# Side-chain swaps in a nanobody against a betaproteobacterial ATPase

A binder at this site faces a mixed chemical problem: it must cover exposed methionines, leucines and a phenylalanine while accommodating the acidic and basic side chains around them. The mostly helical surface belongs to an ATPase with chaperone activity from Betaproteobacteria, and the sequence may represent a single domain. All structures and effects on binding are computational judgments from a model of the interface, not measurements.

Target: MSESQSMPVPGSFLALYEHARHGPRVPMREIIERHEFCEDLAGMMREPARALLHEMGITESDVLERCHRGLLDPGSGLSRAEADWVVRRLAELLA

Starting nanobody: QVQLQESGGGLVQAGGSLRLSCAASGSITKIEFTGWYRQAPGKQRELLASIYSRGPNKYADSVKDRFTISRDNAKNTVYLQINSLKPEDTAVYYCNSLIREEGGDYYLYWGQGTQVTVSS

Numbering is sequential along each chain, not by an antibody scheme. Every swap is in the nanobody, and each mutant is built on and compared with the baseline, the best design so far.

## 1. Position 106

Tyr106 to Arg, in CDR3, reduces predicted binding. The tyrosine packs against target Leu52, while the mutant has no reliable pose. A positive charge plausibly suits this nonpolar neighbor less well.

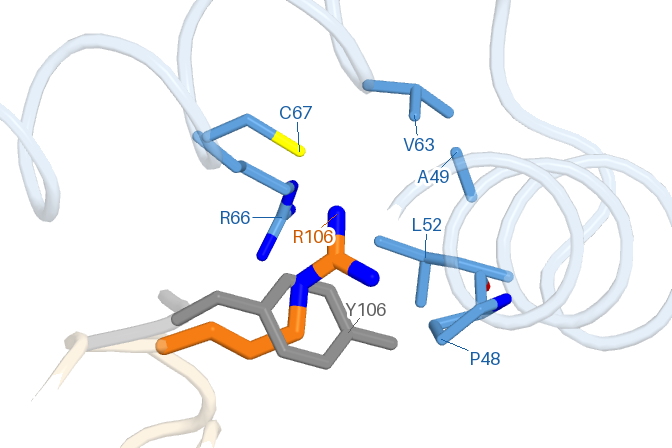
Tyr106 to Arg overlaid on the baseline pose near target Leu52 and Arg66, with the old side chain gray, the new one orange and target residues blue. Dashes in these pictures mark polar contacts in a single prediction; some don't hold up in repeat predictions, and the text doesn't count them.

## 2. Position 105

With Asp105 to Pro, predicted affinity falls sharply. The aspartate forms a salt bridge with target Arg69, and the mutant cannot be placed confidently. Proline removes the charge and restricts the CDR3 backbone, and either could matter.

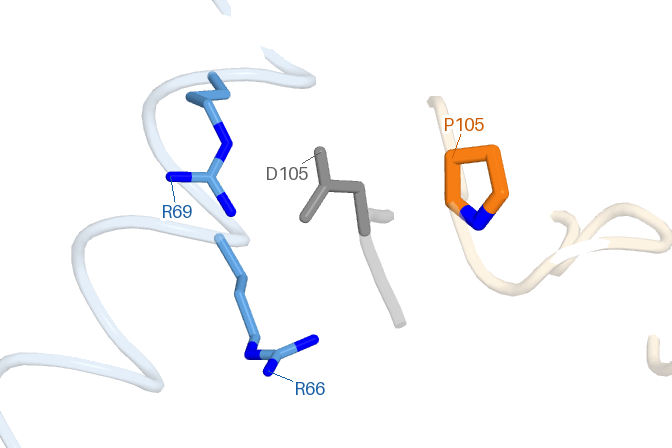
Asp105 to Pro overlaid on the baseline pose, with target Arg66 and Arg69.

## 3. Position 108

Leu108 to Phe gives a much poorer predicted binder. This CDR3 leucine rests against target Leu41 and Ser76, and the mutant's pose is uncertain. Both side chains are hydrophobic, which suggests that shape matters here.

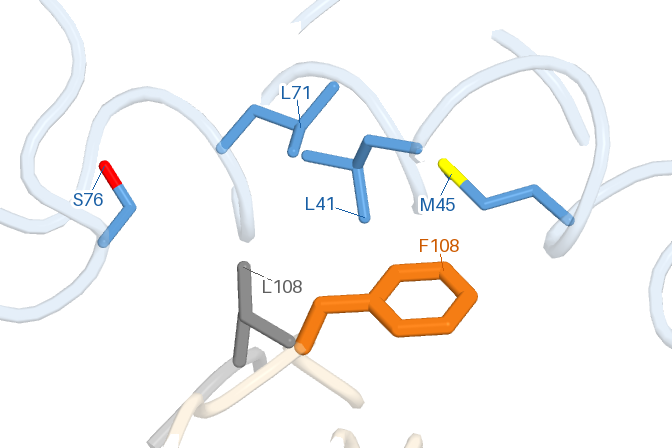
Leu108 to Phe, with target Leu41, Met45, Leu71 and Ser76.

## 4. Positions 105, 107 and 108

Combining Asp105 to Ser, Tyr107 to Phe and Leu108 to Glu decreases predicted affinity. No dependable pose emerges. The swaps remove the charge paired with target Arg69, trim a hydroxyl from the ring against target Gly70 and Asp73, and put an acid where leucine met target Leu41. Their effects cannot be separated.

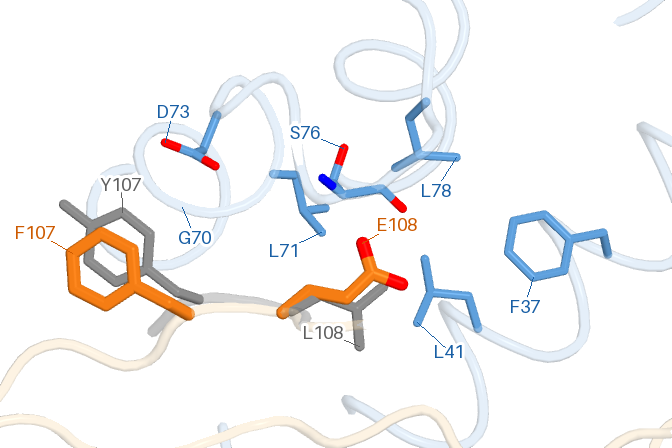
Leu108 to Glu and Tyr107 to Phe overlaid on the baseline pose, with target Leu41, Gly70 and Asp73.

## 5. Positions 33, 105 and 108

The mutant carrying Phe33 to Trp, Asp105 to Tyr and Leu108 to His is predicted to bind far worse. Its placement is unresolved. In the baseline, CDR1 Phe33 covers target Met44 and Met45. A larger ring there, the lost aspartate or a polar ring at 108 could each contribute.

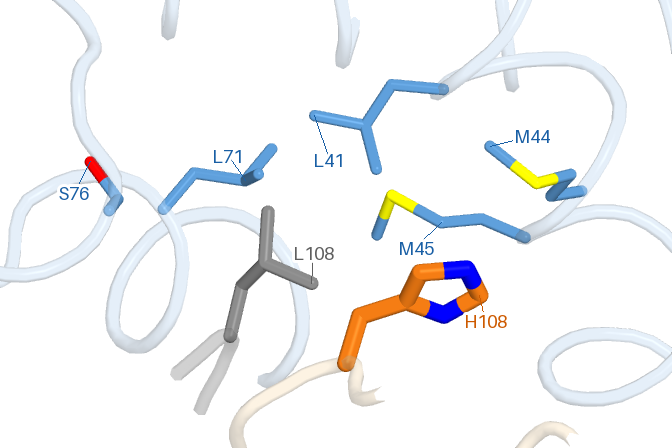
Leu108 to His, with target Leu41, Met45 and Ser76.

## 6. Position 108

Predicted binding is greatly reduced by Leu108 to Thr. The model finds no trustworthy pose. Threonine is shorter and more polar, so it probably cannot reproduce leucine's fit against target Leu41.

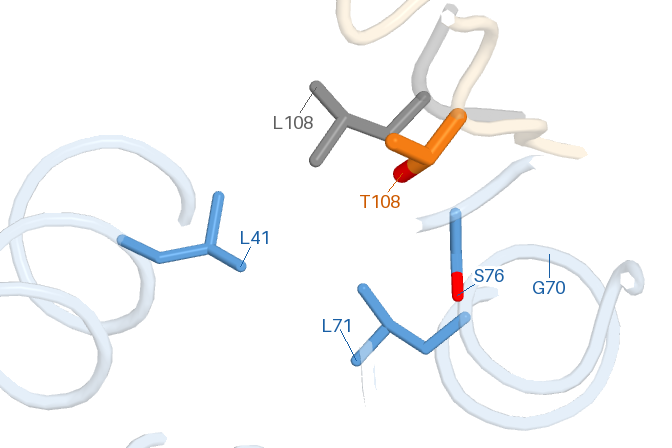
Leu108 to Thr, with target Leu41, Leu71 and Ser76.

## 7. Positions 32, 105, 107 and 108

With Glu32 to Val, Asp105 to Lys, Tyr107 to Ile and Leu108 to Arg, predicted affinity falls steeply. The pose is again uncertain. CDR1 Glu32 normally touches target Pro48. Lysine might repel target Arg69, and arginine seems ill suited to target Leu41, but no swap is isolated.

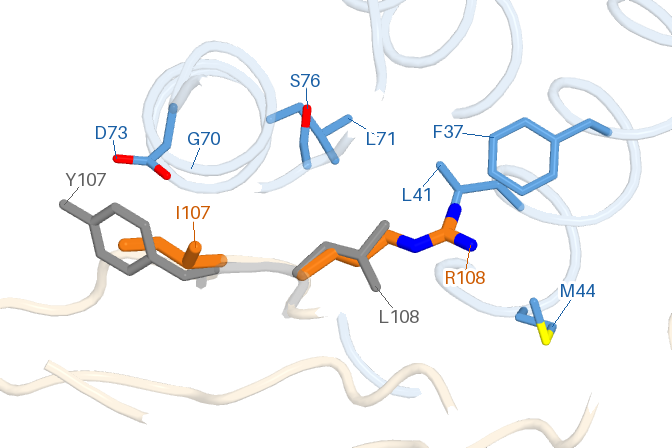
Leu108 to Arg and Tyr107 to Ile overlaid on the baseline pose, with target Leu41, Gly70 and Asp73.

## 8. Positions 50, 104 and 108

Ser50 to Pro, Gly104 to Pro and Leu108 to Tyr make a far poorer predicted binder. The mutant has no settled placement. In the baseline, CDR2 Ser50 grazes target Met44, and the Gly104 backbone hydrogen-bonds to target Arg66. The prolines may distort the backbone, and 108 again receives a ring.

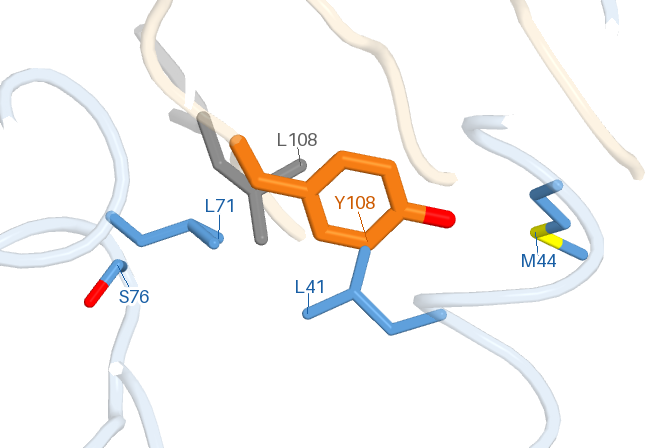
Leu108 to Tyr, with target Leu41, Leu71 and Ser76.

## 9. Positions 33, 103 and 108

Predicted affinity decreases greatly with Phe33 to Leu, Gly103 to Asp and Leu108 to Phe. Without a credible pose, the former contacts with target Met44, Met45, Arg66 and Leu41 cannot be followed. Phe108 alone causes a large predicted loss, so this mutant says little about the other swaps.

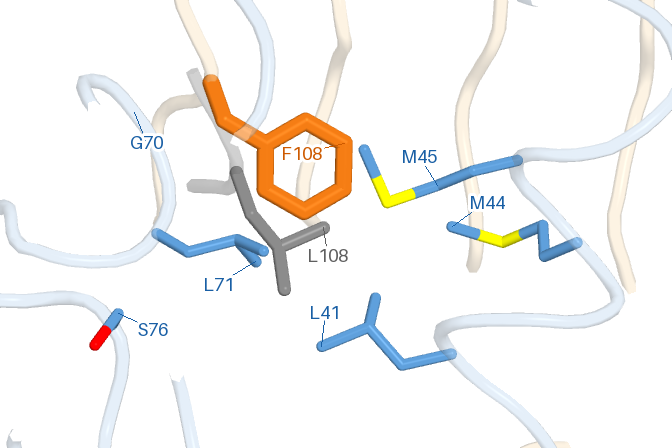
Leu108 to Phe, with target Leu41, Met45 and Leu71.

## 10. Position 103

Gly103 to Asp alone greatly improves predicted binding and becomes the baseline. The glycine backbone hydrogen-bonds to target Arg66, whereas the aspartate only brushes it, so contacts do not explain the gain. Replacing glycine may steady CDR3, or the acid may favor the nearby arginines. Mutant 9 evidently hid a useful swap.

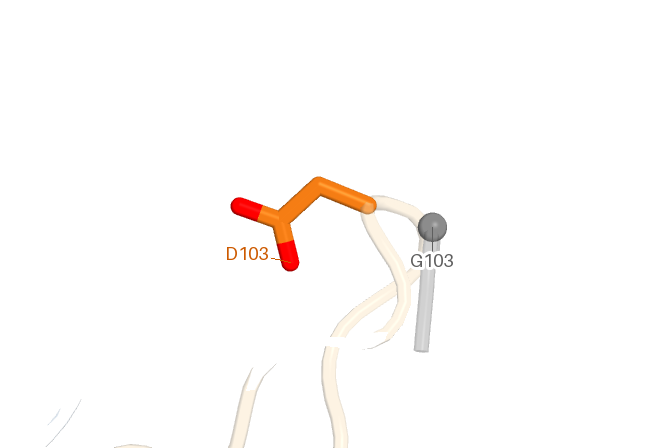
Gly103 to Asp, with no target residue close enough to draw.

## 11. Positions 104, 105 and 106

Predicted affinity rises with Gly104 to Leu, Asp105 to Tyr and Tyr106 to Leu, and all three are carried forward. Leu104 keeps the backbone hydrogen bond to target Arg66 and reaches target Met56. Tyr105 trades the salt bridge for packing along target Arg66 and Arg69, whose long side chains can support a ring. Leu106 retains target Leu52 but loses the tyrosine's contacts with Arg66 and Cys67. Binder Lys30 also pairs with target Glu55. The gain belongs to the set, but shows that the Arg69 salt bridge is replaceable.

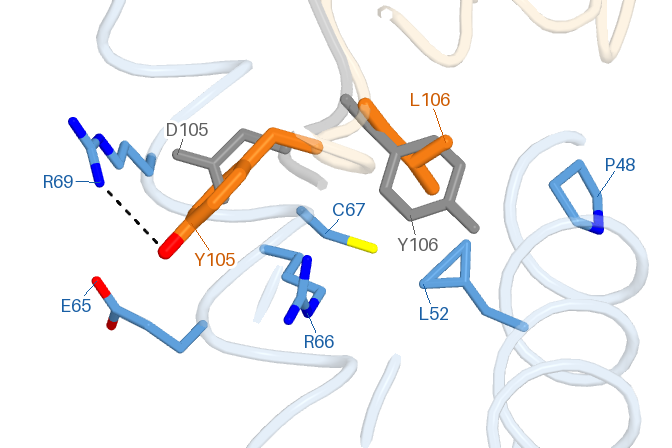
Tyr106 to Leu and Asp105 to Tyr, with target Leu52, Arg66 and Arg69.

## 12. Positions 50, 52, 98 and 106

Ser50 to Gln, Tyr52 to Ile, Leu98 to Met and Leu106 to Ser strongly reduce predicted binding. In CDR2, Gln50 lies against target Met44, and Ile52 adds target Glu47 and Pro48. In CDR3, Met98 keeps target Met45 but loses Pro48, while Ser106 leaves target Leu52 and only skims Arg66 and Gly70. Lost hydrophobic cover in CDR3 may outweigh the CDR2 additions.

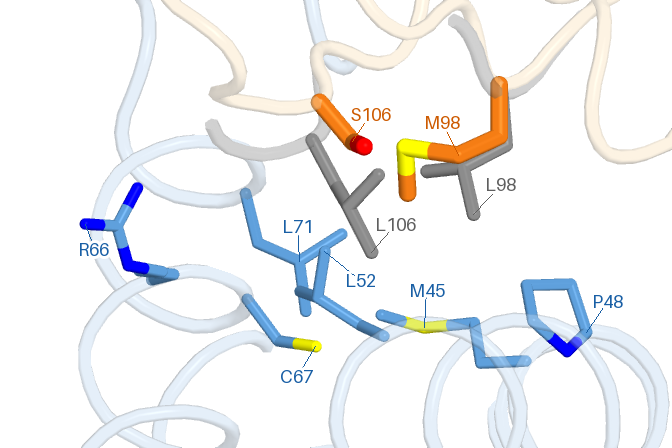
Leu106 to Ser and Leu98 to Met, with target Met45, Pro48 and Leu52.

## 13. Position 30

Lys30 to Arg leaves predicted binding essentially unchanged and is not kept. Either base in CDR1 pairs with target Glu55. A new salt bridge from binder Arg45 to target Glu33 brings no evident benefit.

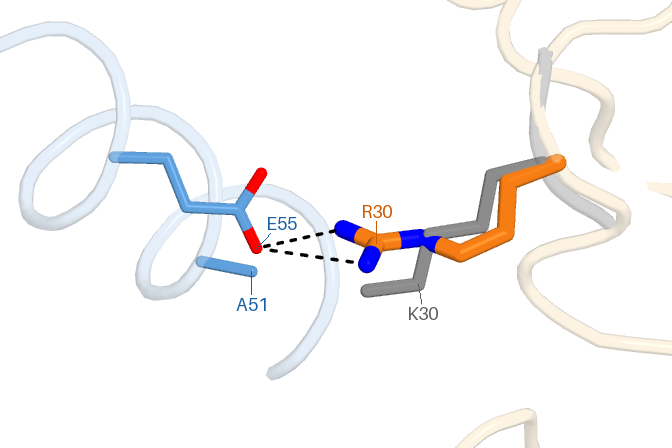
Lys30 to Arg, with target Ala51 and Glu55.

## 14. Position 33

With Phe33 to Val, predicted affinity holds about level, and the baseline stays. Valine keeps target Met44 and exchanges Met45 for Pro48, while small gains and losses elsewhere appear to cancel. A ring seems unnecessary here.

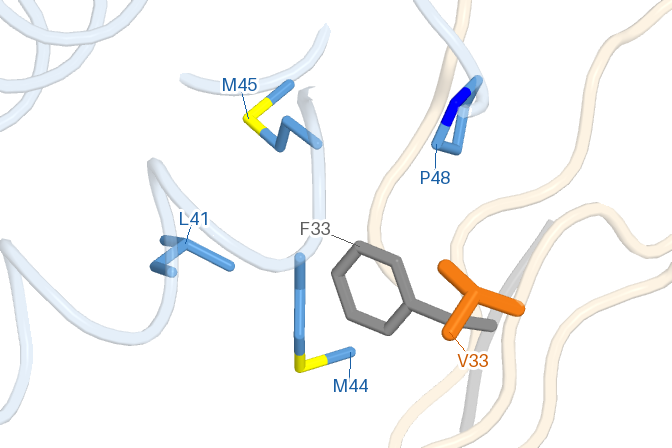
Phe33 to Val, with target Met44, Met45 and Pro48.

## 15. Positions 30, 33, 52 and 100

Lys30 to Asn, Phe33 to Val, Tyr52 to Glu and Arg100 to Ile yield a better predicted binder, the new baseline. Positions 30 and 100 give up their salt bridges to target Glu55, and CDR3 Ile100 takes over target Leu52 from binder Leu106. Val33 meets target Met44 and Pro48. Glu52 moves from target Met44 to Glu47, a like-charge pairing that hardly explains a gain. Framework Gln44 gains hydrogen bonds to target Glu33 and Arg34. Val33 alone is neutral, and the others are not isolated.

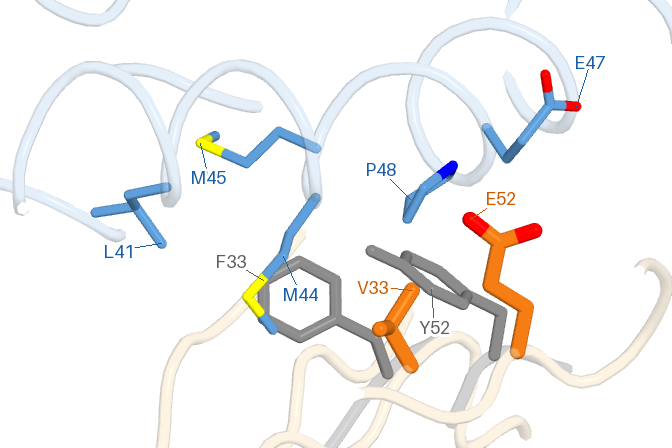
Phe33 to Val and Tyr52 to Glu, with target Met44, Glu47 and Pro48.

## 16. Position 104

Predicted binding is about the same with Leu104 to Phe, which is not retained. The ring reaches target Met56, which leucine no longer touches in this baseline, and the backbone hydrogen bond to target Arg66 persists. Extra bulk appears merely tolerated.

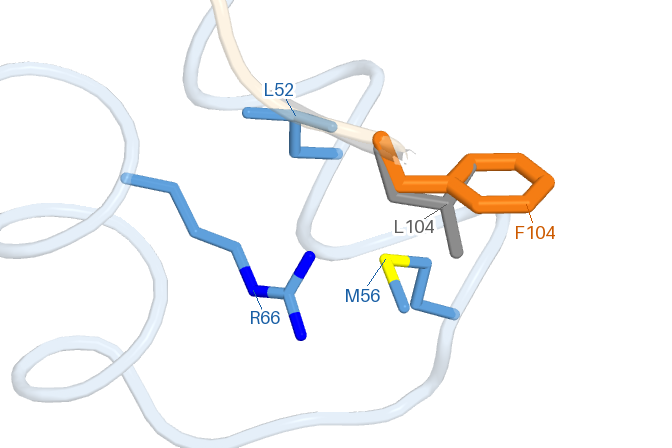
Leu104 to Phe, with target Leu52, Met56 and Arg66.

## 17. Positions 32, 34, 59 and 108

The mutant with Glu32 to Ile, Thr34 to Met, Tyr59 to Phe and Leu108 to Phe is predicted to bind much worse. Ile32 adds target Glu47 to its Pro48 contact, while Met34 and Phe59 make no lasting contact. Phe108 keeps target Leu41 and spreads onto Met45, Gly70 and Leu71. Meanwhile, binder Leu106 loses its backbone hydrogen bond with target Arg66, and the bond from binder Trp110 shifts from target Ser76 to Gly75. The ring may displace its neighbors, consistent with mutant 3, though other swaps could contribute.

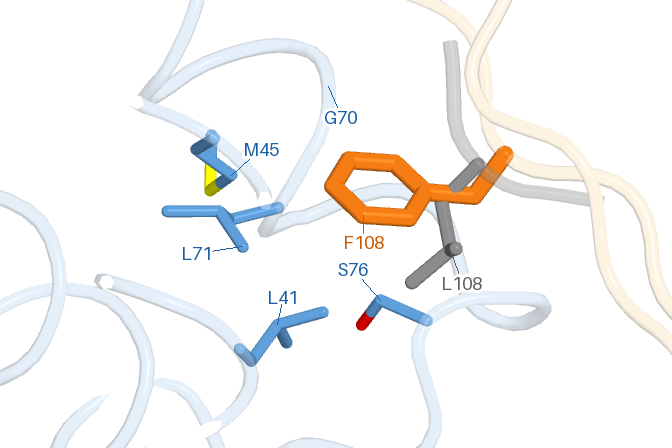
Leu108 to Phe, with target Leu41, Met45, Gly70 and Leu71.

## 18. Position 58

Lys58 to Arg, in CDR2, has no clear effect on predicted affinity, so lysine stays. Arginine newly touches target Met1, a chain end probably too mobile to offer much.

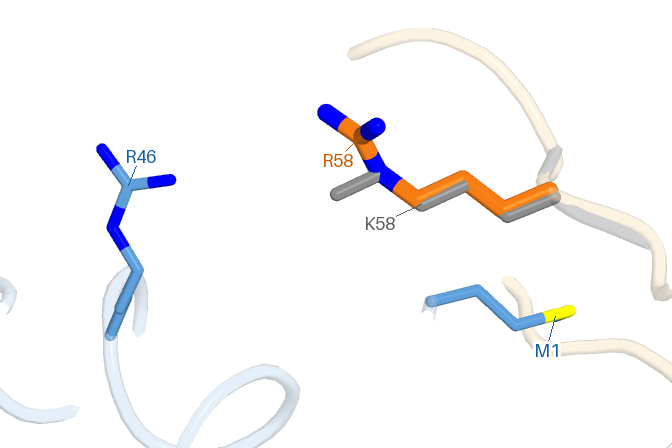
Lys58 to Arg, with target Met1 and Arg46.

## 19. Positions 50, 58, 103 and 105

Predicted affinity falls markedly with Ser50 to Lys, Lys58 to Tyr, Asp103 to Pro and Tyr105 to His. The pose shifts, with Lys50 meeting target Met44 and Tyr58 hydrogen-bonding to target Glu3. Pro103 lacks the backbone hydrogen bond to target Arg66 that Asp103 makes in this baseline. His105 hydrogen-bonds to Arg66 but leaves Arg69. Framework contacts with target Glu33 and Met44 are also lost, so no single cause stands out.

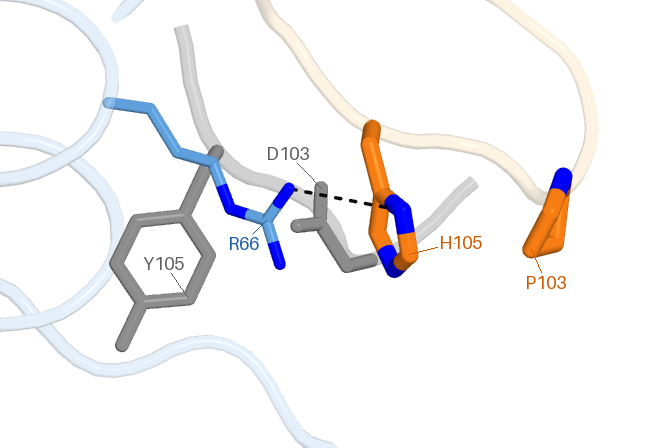
Tyr105 to His and Asp103 to Pro near target Arg66, with the old binder overlaid on the new pose.

## What the predictions favor

The best design is mutant 15, which combines the swaps of mutants 10, 11 and 15. It has a confidently modelled interface and is predicted to bind far better than the starting nanobody.

Final nanobody: QVQLQESGGGLVQAGGSLRLSCAASGSITNIEVTGWYRQAPGKQRELLASIESRGPNKYADSVKDRFTISRDNAKNTVYLQINSLKPEDTAVYYCNSLIIEEDLYLYLYWGQGTQVTVSS

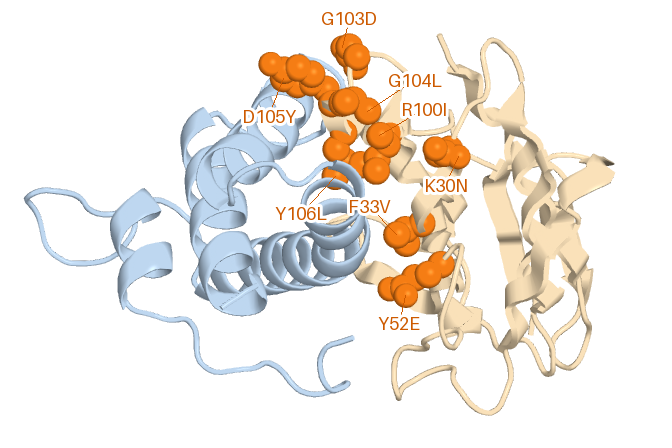
The final complex, with the target pale blue, the binder pale orange and side chains that differ from the start as orange spheres.

The predictions favor aliphatic cover of the target's nonpolar center. Binder Val33, Leu98 and Leu106 share target Met44, Met45 and Pro48, while Ile100 meets Leu52 and Leu108 meets Leu41. Position 108 looks especially selective, since every mutant replacing its leucine is a poorer predicted binder. Framework Tyr37, Arg45 and Trp110 surround target Phe37, and Leu47 lies on Asp40 and Met44, though these positions are untested.

At the basic edge, the favored loop has aspartate at 103, leucine or phenylalanine at 104 and tyrosine at 105, with its backbone hydrogen-bonded to target Arg66. Salt bridges to target Glu55 and Arg69 appear dispensable. The predictions argue against rings or polar groups at 108, charged or small polar residues at 106, and prolines at 103 to 105, although some of that evidence comes only from combined swaps.